Researcher: What surface does the binder cover on this WYL domain-containing protein from Aminicella lysinilytica?

Target: MIDAVSSSRFITREKSDILIRKLSGFASKYDAEKLVRHIYTAERLKSANAGIYYIVDCITDSINEEKKVQFQYSDYTAEKVKVLRHDGELYVVSPYALIWDDNHYYMVGYYDKREDINVFRVDRINGLEISDERAVLAPASFNIDDFAQQVFNMFTGEKQEVILECHNDLMKSVIDQFGEDVVTWKITADTFRTKAYVCTSQTFYSWVFQFAGKMKLISPGPVVEEYKKMLEKALMHMSI

Starting binder: MKRKLTNGEVFFLFQYVIEYYKEIYGKGSREYQIFKAEANSLLRETMKMKLTLKEVIAIIIKFLKEWRNR

Co-folded model of the target and the binder:
């Protein structure tokens, strides 16, 4: 265990040093336009799209100028055909932030029609224009880092208490997830339970499922039933 | 004196870095989620500063060295 952990951290540090040296070389070797072209072609950044950078520039200008943007937004049909949502209606949004996650750019902003904060994929934005209209200011309670954590991480939404029953060898995983202060107690020689305060989301259920056979969701009853329904759906759609 | 980067160029550099660490840690890892959150926060601050390529890279290198030493 200790030797395996030390080896993993050594490999991570080595790879980090490689990137630091590459970046140092980039600064001395390239101007910005040449560097972008080099990374796209030679480093093969798979999700890079030069057209999206124009949209990113417009959105960031809109954020800095505190103005709304207008655009059409697309989705896909079951036939993988891109179609405009709401028959090409103009979306009016007050942008707050851009976030890169999992091969996509996302715009977070206040969507006038829904009167709430929404998330938009940048690659689905069409015909973006900056409006002369002043942006709706983010609520004083809004924190972009907290919002991004909630939307793009495992524990989003309102938290509630759950009880999990785990094989002993999962103690590290439970502590890594919930912290050293998480409540645990022994059940059998081979199992313990933990009481955790979580957002019961698709991400939470997926986390529980990765330990299937070693982790059980014990309570509360409604959460257990929701998880069971998810598992039954998955089992029912299995072919072969 | 070298020109200031556009926000798209700054974003592109941070995208490159974030994707590099995704490959190291894995998409679902706690380490990547923390790294991604901190890198996105630094990106937002950096875009406000109107910096040259060398200045942005220096900021990124400082961040990566501090991250490495954790």
């Amino acid at each position: 265990m200790i030797d395996a952990v030390s080896s993993s951290r050594f490999i991570t540090r080595e790879k980090s040093d490689i990137l630091i040296r590459k970046l140092s070389g980039f600064a001395s070797k390239y101007d910005a336009e040449k560097l972008v072209r080099h990374i796209y072609t030679a480093e093969r950044l798979k999700s890079a799209n030069a057209g999206i950078y124009y949209i990113v520039d417009c959105i960031t200008d809109s954020i800095n100028e505190e103005k709304k943007v207008q655009f059409q937004y697309s989705d896909y049909t079951a036939e993988k055909v891109k179609v405009l949502r709401h028959d090409g209606e103009l979306y009016v949004v007050s942008p707050y932030a851009l976030i890169w996650d999992d091969n996509h750019y996302y715009m977070v902003g206040y969507y006038d029609k829904r009167e709430d904060i929404n998330v938009f994929r940048v690659d689905r934005i069409n015909g973006l224009e900056i409006s002369d209209e002043r942006a709706v200011l983010a609520p004083a309670s809004f924190n972009i880092d907290d919002f991004a954590q909630q939307v793009f991480n495992m524990f989003t939404g309102e938290k509630q208490e759950v009880i999990l029953e785990c094989h002993n060898d999962l103690m590290k995983s439970v502590i890594d997830q919930f912290g050293e202060d998480v409540v645990t107690w022994k059940i059998t020689a081979d199992t313990f339970r933990t009481k955790a305060y979580v957002c019961t989301s698709q991400t939470f259920y997926s986390w529980v499922f990765q330990f299937a056979g070693k982790m059980k969701l014990i309570s509360p009853g409604p959460v257990v039933e929701e998880y069971k329904k998810m598992l039954e759906k998955a089992l029912m759609h299995m072919s072969i | 004196m070298k020109r200031k980067l556009t926000n798209g160029e700054v974003f592109f550099l941070f995208q490159y870095v974030i994707e590099y660490y995704k490959e190291i840690y894995g998409k679902g890892s706690r380490e990547y989620q923390i790294f991604k959150a901190e890198a996105n926060s630094l990106l937002r601050e950096t875009m406000k500063m109107k910096l040259t390529l060398k200045e942005v890279i220096a900021i990124i290198i400082k961040f990566l060295k501090e991250w490495r030493n954790r």

Modeller: A largely helical, hydrophobic surface running from L19 and L23 to V56, plus neighbouring strands and loops around W100. The three-helix minibinder lays its first helix across it, with the other helices at the edges. Every structure and outcome here is a computed prediction, with no assay behind it.

Researcher: What do F11V and Y16W do in the binder's first helix?

Modeller: They are predicted to be harmless, and neither is kept. The smaller V11 still meets the target's V56 and Y105 but no longer L98. W16 adds contact with the target's K22 while losing tyrosine's hydrogen bond to E43.

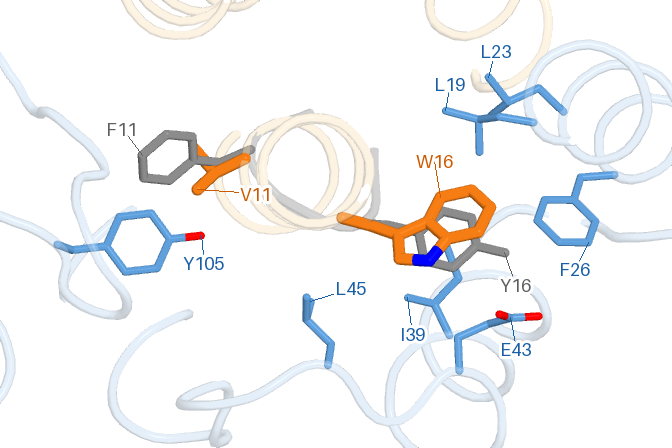
F11V and Y16W near the target's L19, E43 and Y105, with old side chains gray, new ones orange and target residues blue. These views use one predicted model apiece and draw its polar contacts as dashes; the text follows the consensus of the predictions, so the two can differ.

Researcher: And L43M, in the second helix?

Modeller: Predicted affinity holds steady, so leucine stays. It has no lasting contact with the target, and the longer methionine only grazes L98.

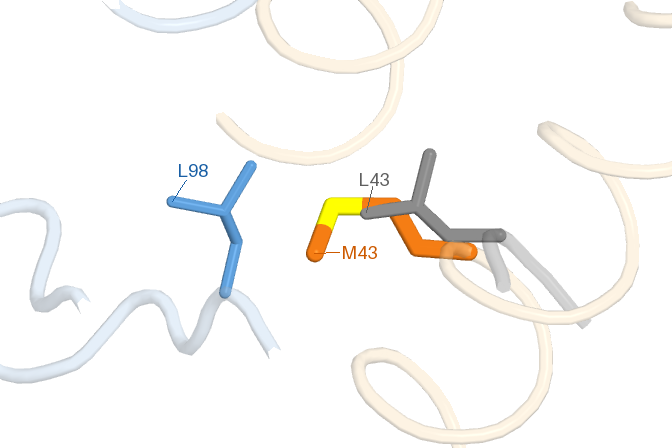
L43M beside the target's L98.

Researcher: How about E19L with K54P, in the first and third helices?

Modeller: The pair is predicted to be harmless and is left behind. Leucine still rests against the target's W100 but gives up glutamate's hydrogen bond to it and the contact with L45. Position 54 only skims the target's A27 either way.

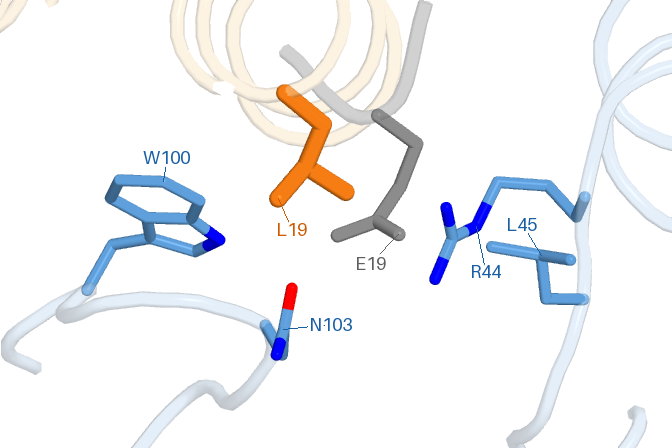
E19L with the target's L45, W100 and N103.

Researcher: What about Y25L in the first helix and R68L near the binder's end?

Modeller: Predicted affinity is about the same, and neither carries forward. L25 largely withdraws from the target's T12. L68 trades a salt bridge with D17 for contact with T12 and S16 and a backbone hydrogen bond to R13, so gains and losses may cancel.

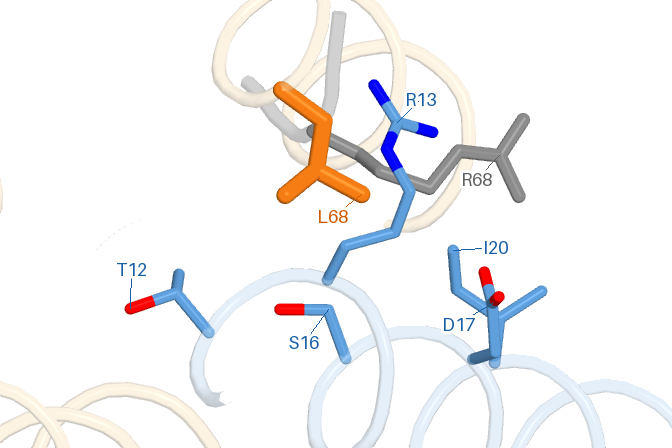
R68L among the target's T12, R13, S16 and D17.

Researcher: S41F and R44L, both in the second helix?

Modeller: Predicted affinity decreases, and both are dropped. Beforehand, S41 brushes the target's D145, while R44 forms a salt bridge with it and lies against I144. The variant cannot be placed reliably, so its contacts are unknown. Replacing polar groups with hydrophobic ones beside an aspartate may be costly, but neither swap is isolated.

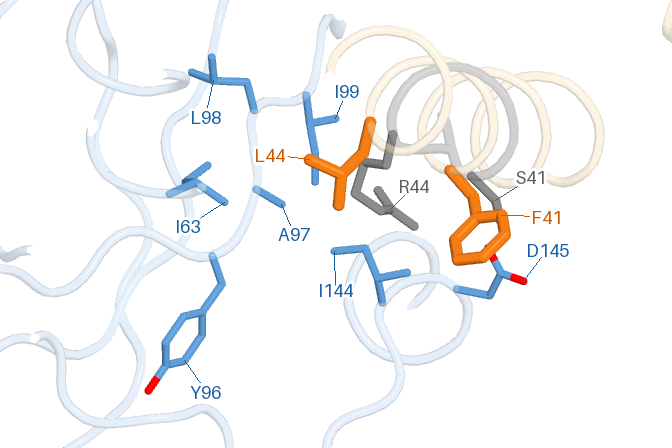
S41F and R44L near the target's I144 and D145.

Researcher: What happens with Q15A, midway along the first helix?

Modeller: It is predicted to be helpful and gives the best design so far. Glutamine hydrogen-bonds to the target's S47, Y53 and Y105, whereas alanine simply sits against W100. Nearby, the binder's F11 gains contact with W100 and its F12 with A48. A small, helix-favoring residue may let the helix settle better while avoiding the cost of burying a polar group.

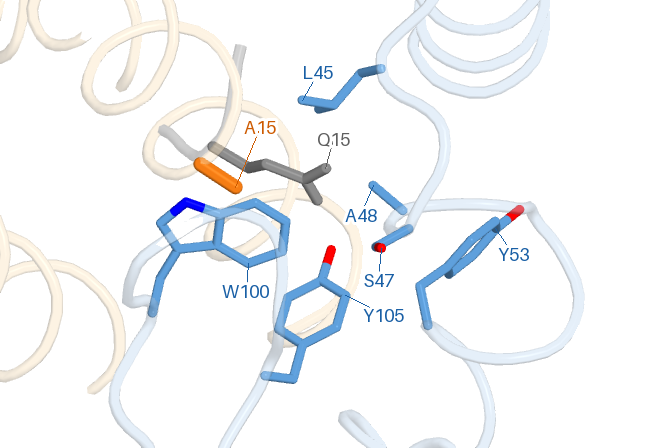
Q15A with the target's S47, Y53, W100 and Y105.

Researcher: On that design, what does K36Y do in the second helix?

Modeller: Predicted affinity decreases, so lysine remains. Tyrosine touches the target's D101 and M154 but loses lysine's salt bridge to D101 and hydrogen bond to the F152 backbone. The binder's N40 also loses its bond to the W100 backbone. A neutral ring seems poorly suited to this polar spot.

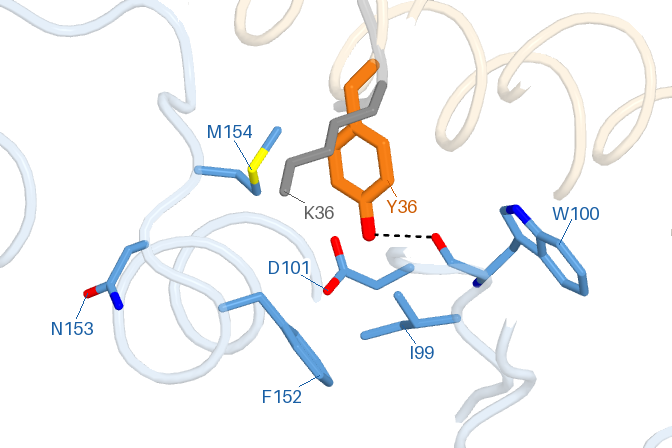
K36Y beside the target's D101, F152 and M154.

Researcher: Back in the first helix, F11M?

Modeller: Predicted affinity increases, making this the best design so far. Methionine keeps the target's V56, L98 and Y105 but drops phenylalanine's contacts with I99 and W100. The contacts alone don't explain the gain, though a flexible hydrophobic chain may fit more comfortably than a ring.

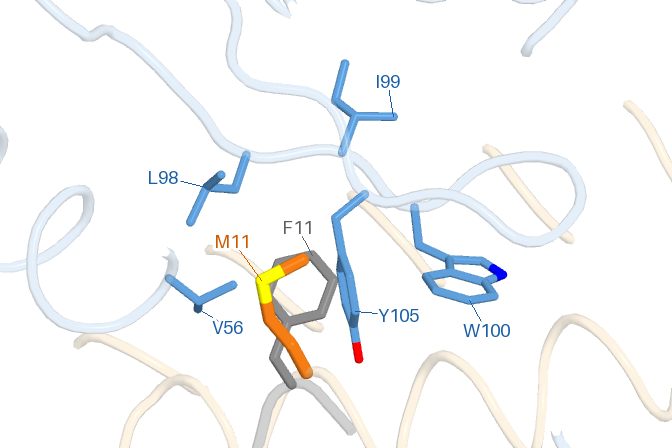
F11M among the target's V56, L98, W100 and Y105.

Researcher: And E19V?

Modeller: That swap is predicted to be harmful and is discarded. Valine still touches the target's L45 and W100 but cannot make glutamate's hydrogen bonds to W100 and the N103 backbone. Since leucine is tolerated in the earlier paired swap, lost bonds may be only part of it: valine is also less at home in a helix.

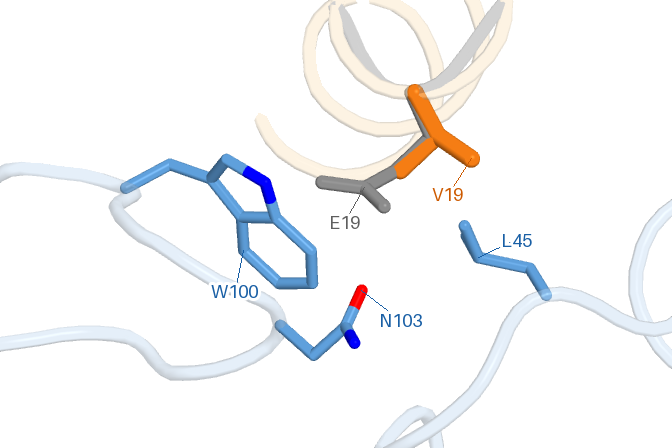
E19V near the target's L45, W100 and N103, with the old binder overlaid on the new pose.

Researcher: How does K36R fare with I61K in the third helix?

Modeller: Together they are predicted to be harmful, and neither stays. Arginine keeps the salt bridge to the target's D101 and adds a hydrogen bond to the N153 backbone. K61 hydrogen-bonds to S24 but brings a charge beside I20 and L23. That charge, or arginine's bulk, could be responsible; this round cannot separate them.

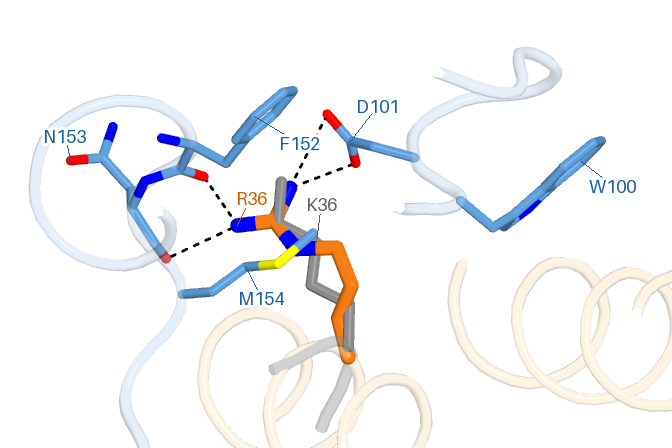
K36R with the target's D101, F152, N153 and M154.

Researcher: What of R30A, early in the second helix, with K54A?

Modeller: Predicted affinity hardly moves, so both are set aside. R30 lies against the target's F155, while A30 meets K159, Y197 and V198. The binder's adjoining loop gains backbone hydrogen bonds to Q177 and G179, but its K27 loses a salt bridge to D102, perhaps an even trade. Position 54 stays peripheral.

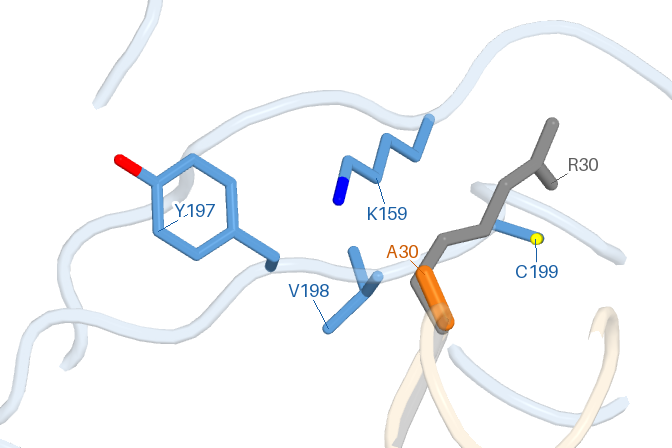
R30A near the target's K159, Y197 and V198, with the old binder overlaid on the new pose.

Researcher: R3K, in the binder's opening loop?

Modeller: It is predicted to be harmless and is not adopted. Arginine only brushes the target's A32 and E33, and lysine makes no lasting contact, so little seems at stake.

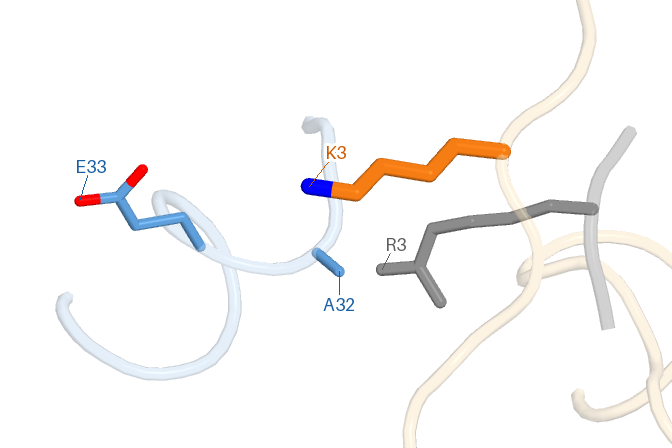
R3K near the target's A32 and E33.

Researcher: And K27R, in the loop after the first helix?

Modeller: Predicted affinity is essentially unchanged, and lysine stays. Either positive side chain forms the salt bridge with the target's D102.

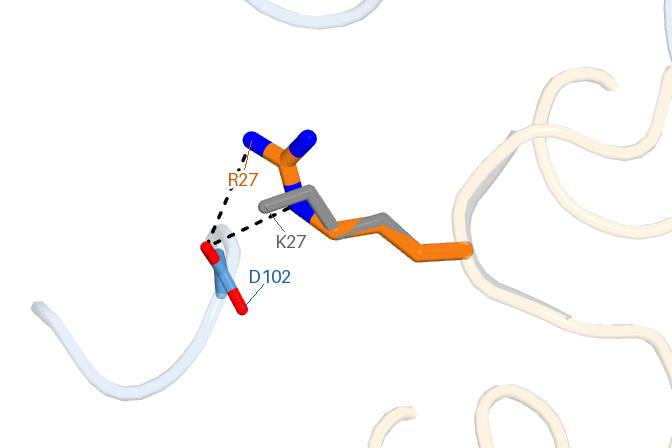
K27R beside the target's D102, with the old binder overlaid on the new pose.

Researcher: What does F12A do in the first helix?

Modeller: It is predicted to be harmless, though phenylalanine is retained. The ring touches the target's V36, I39, L45, A48 and Y53, while alanine meets only Y40. The binder's E9 picks up V36, but the contacts don't explain why losing so much hydrophobic surface is tolerated.

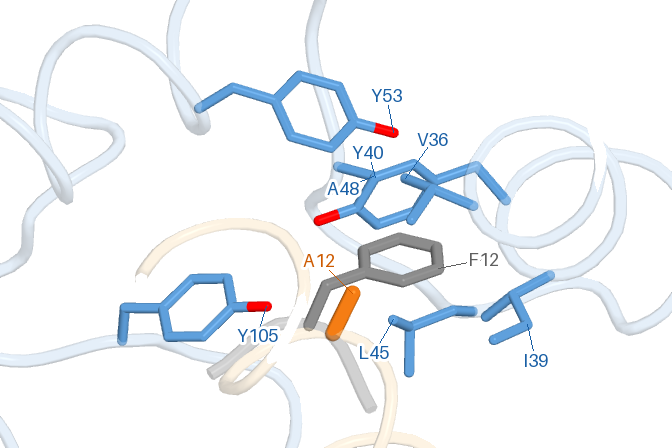
F12A among the target's V36, I39, Y40, L45 and Y53.

Researcher: How about N7S, early in the first helix, together with L43M?

Modeller: The pair is predicted to be helpful and becomes the best design so far. Position 7 stays against the target's T60, exchanging a hydrogen bond there for a backbone one to D57. M43 grazes L98, I99 and W100, and the binder's R44 gains a bond to the L98 backbone. L43M alone makes no predicted difference on the starting design, but the background has changed, so neither swap can take the credit.

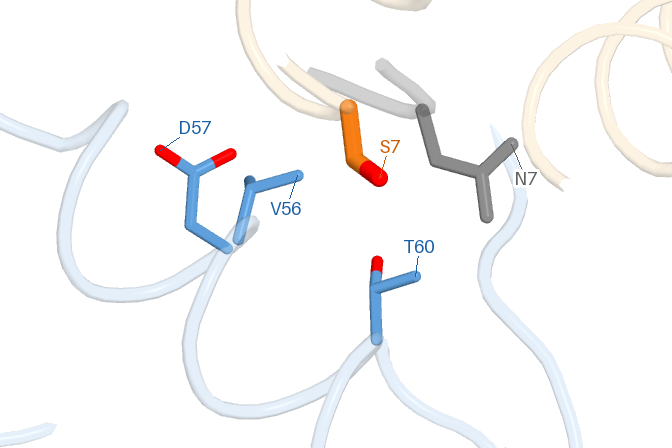
N7S beside the target's V56, D57 and T60.

Researcher: And A37S with L64I, in the second and third helices?

Modeller: Predicted affinity increases, and both join the best design so far. Serine only skims the target's M154 and F155, where alanine rests against M154. Isoleucine keeps L19 and I20 and adds S16, which the binder's R68 now touches too. The third helix may fit more snugly, though the swaps' separate effects are unknown.

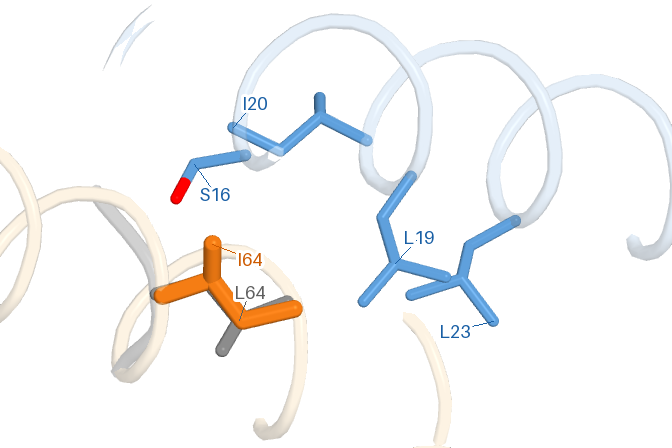
L64I with the target's S16, L19 and I20.

Researcher: Which design comes out best overall?

Modeller: The one carrying N7S, F11M, Q15A, A37S, L43M and L64I. Its predicted binding is far better than the start's, and its interface is modelled with confidence.

Final binder: MKRKLTSGEVMFLFAYVIEYYKEIYGKGSREYQIFKSEANSLMRETMKMKLTLKEVIAIIIKFIKEWRNR

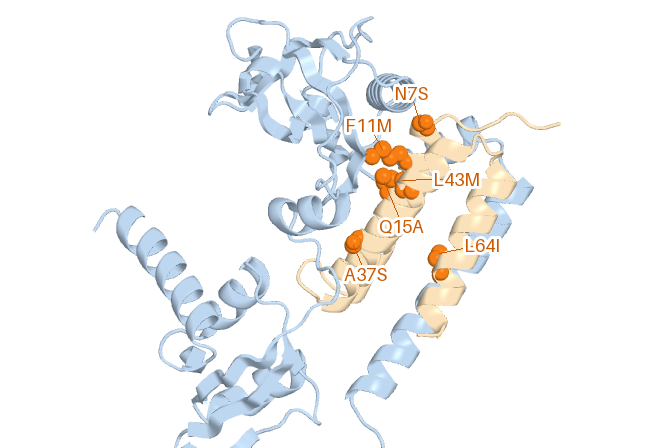
The final complex, with the target pale blue, the binder pale orange and side chains differing from the start as orange spheres.

Researcher: So what does this target want from a binder?

Modeller: The predictions favor a small residue at binder position 15 against the target's W100, and methionine at 11 against V56, L98 and Y105. These are the gains traced to single swaps. The binder's Y16, I57, I61 and I64 cover the hydrophobic patch around the target's L19, I20 and L23, while its F12 appears replaceable despite broad contact.

Around that core, the predictions favor keeping the binder's E19 by W100 and pairing positive side chains with target aspartates: K36 with D101, lysine or arginine at 27 with D102, and R44 with D145. They argue against tyrosine at 36, valine at 19, S41F with R44L, and K36R with I61K.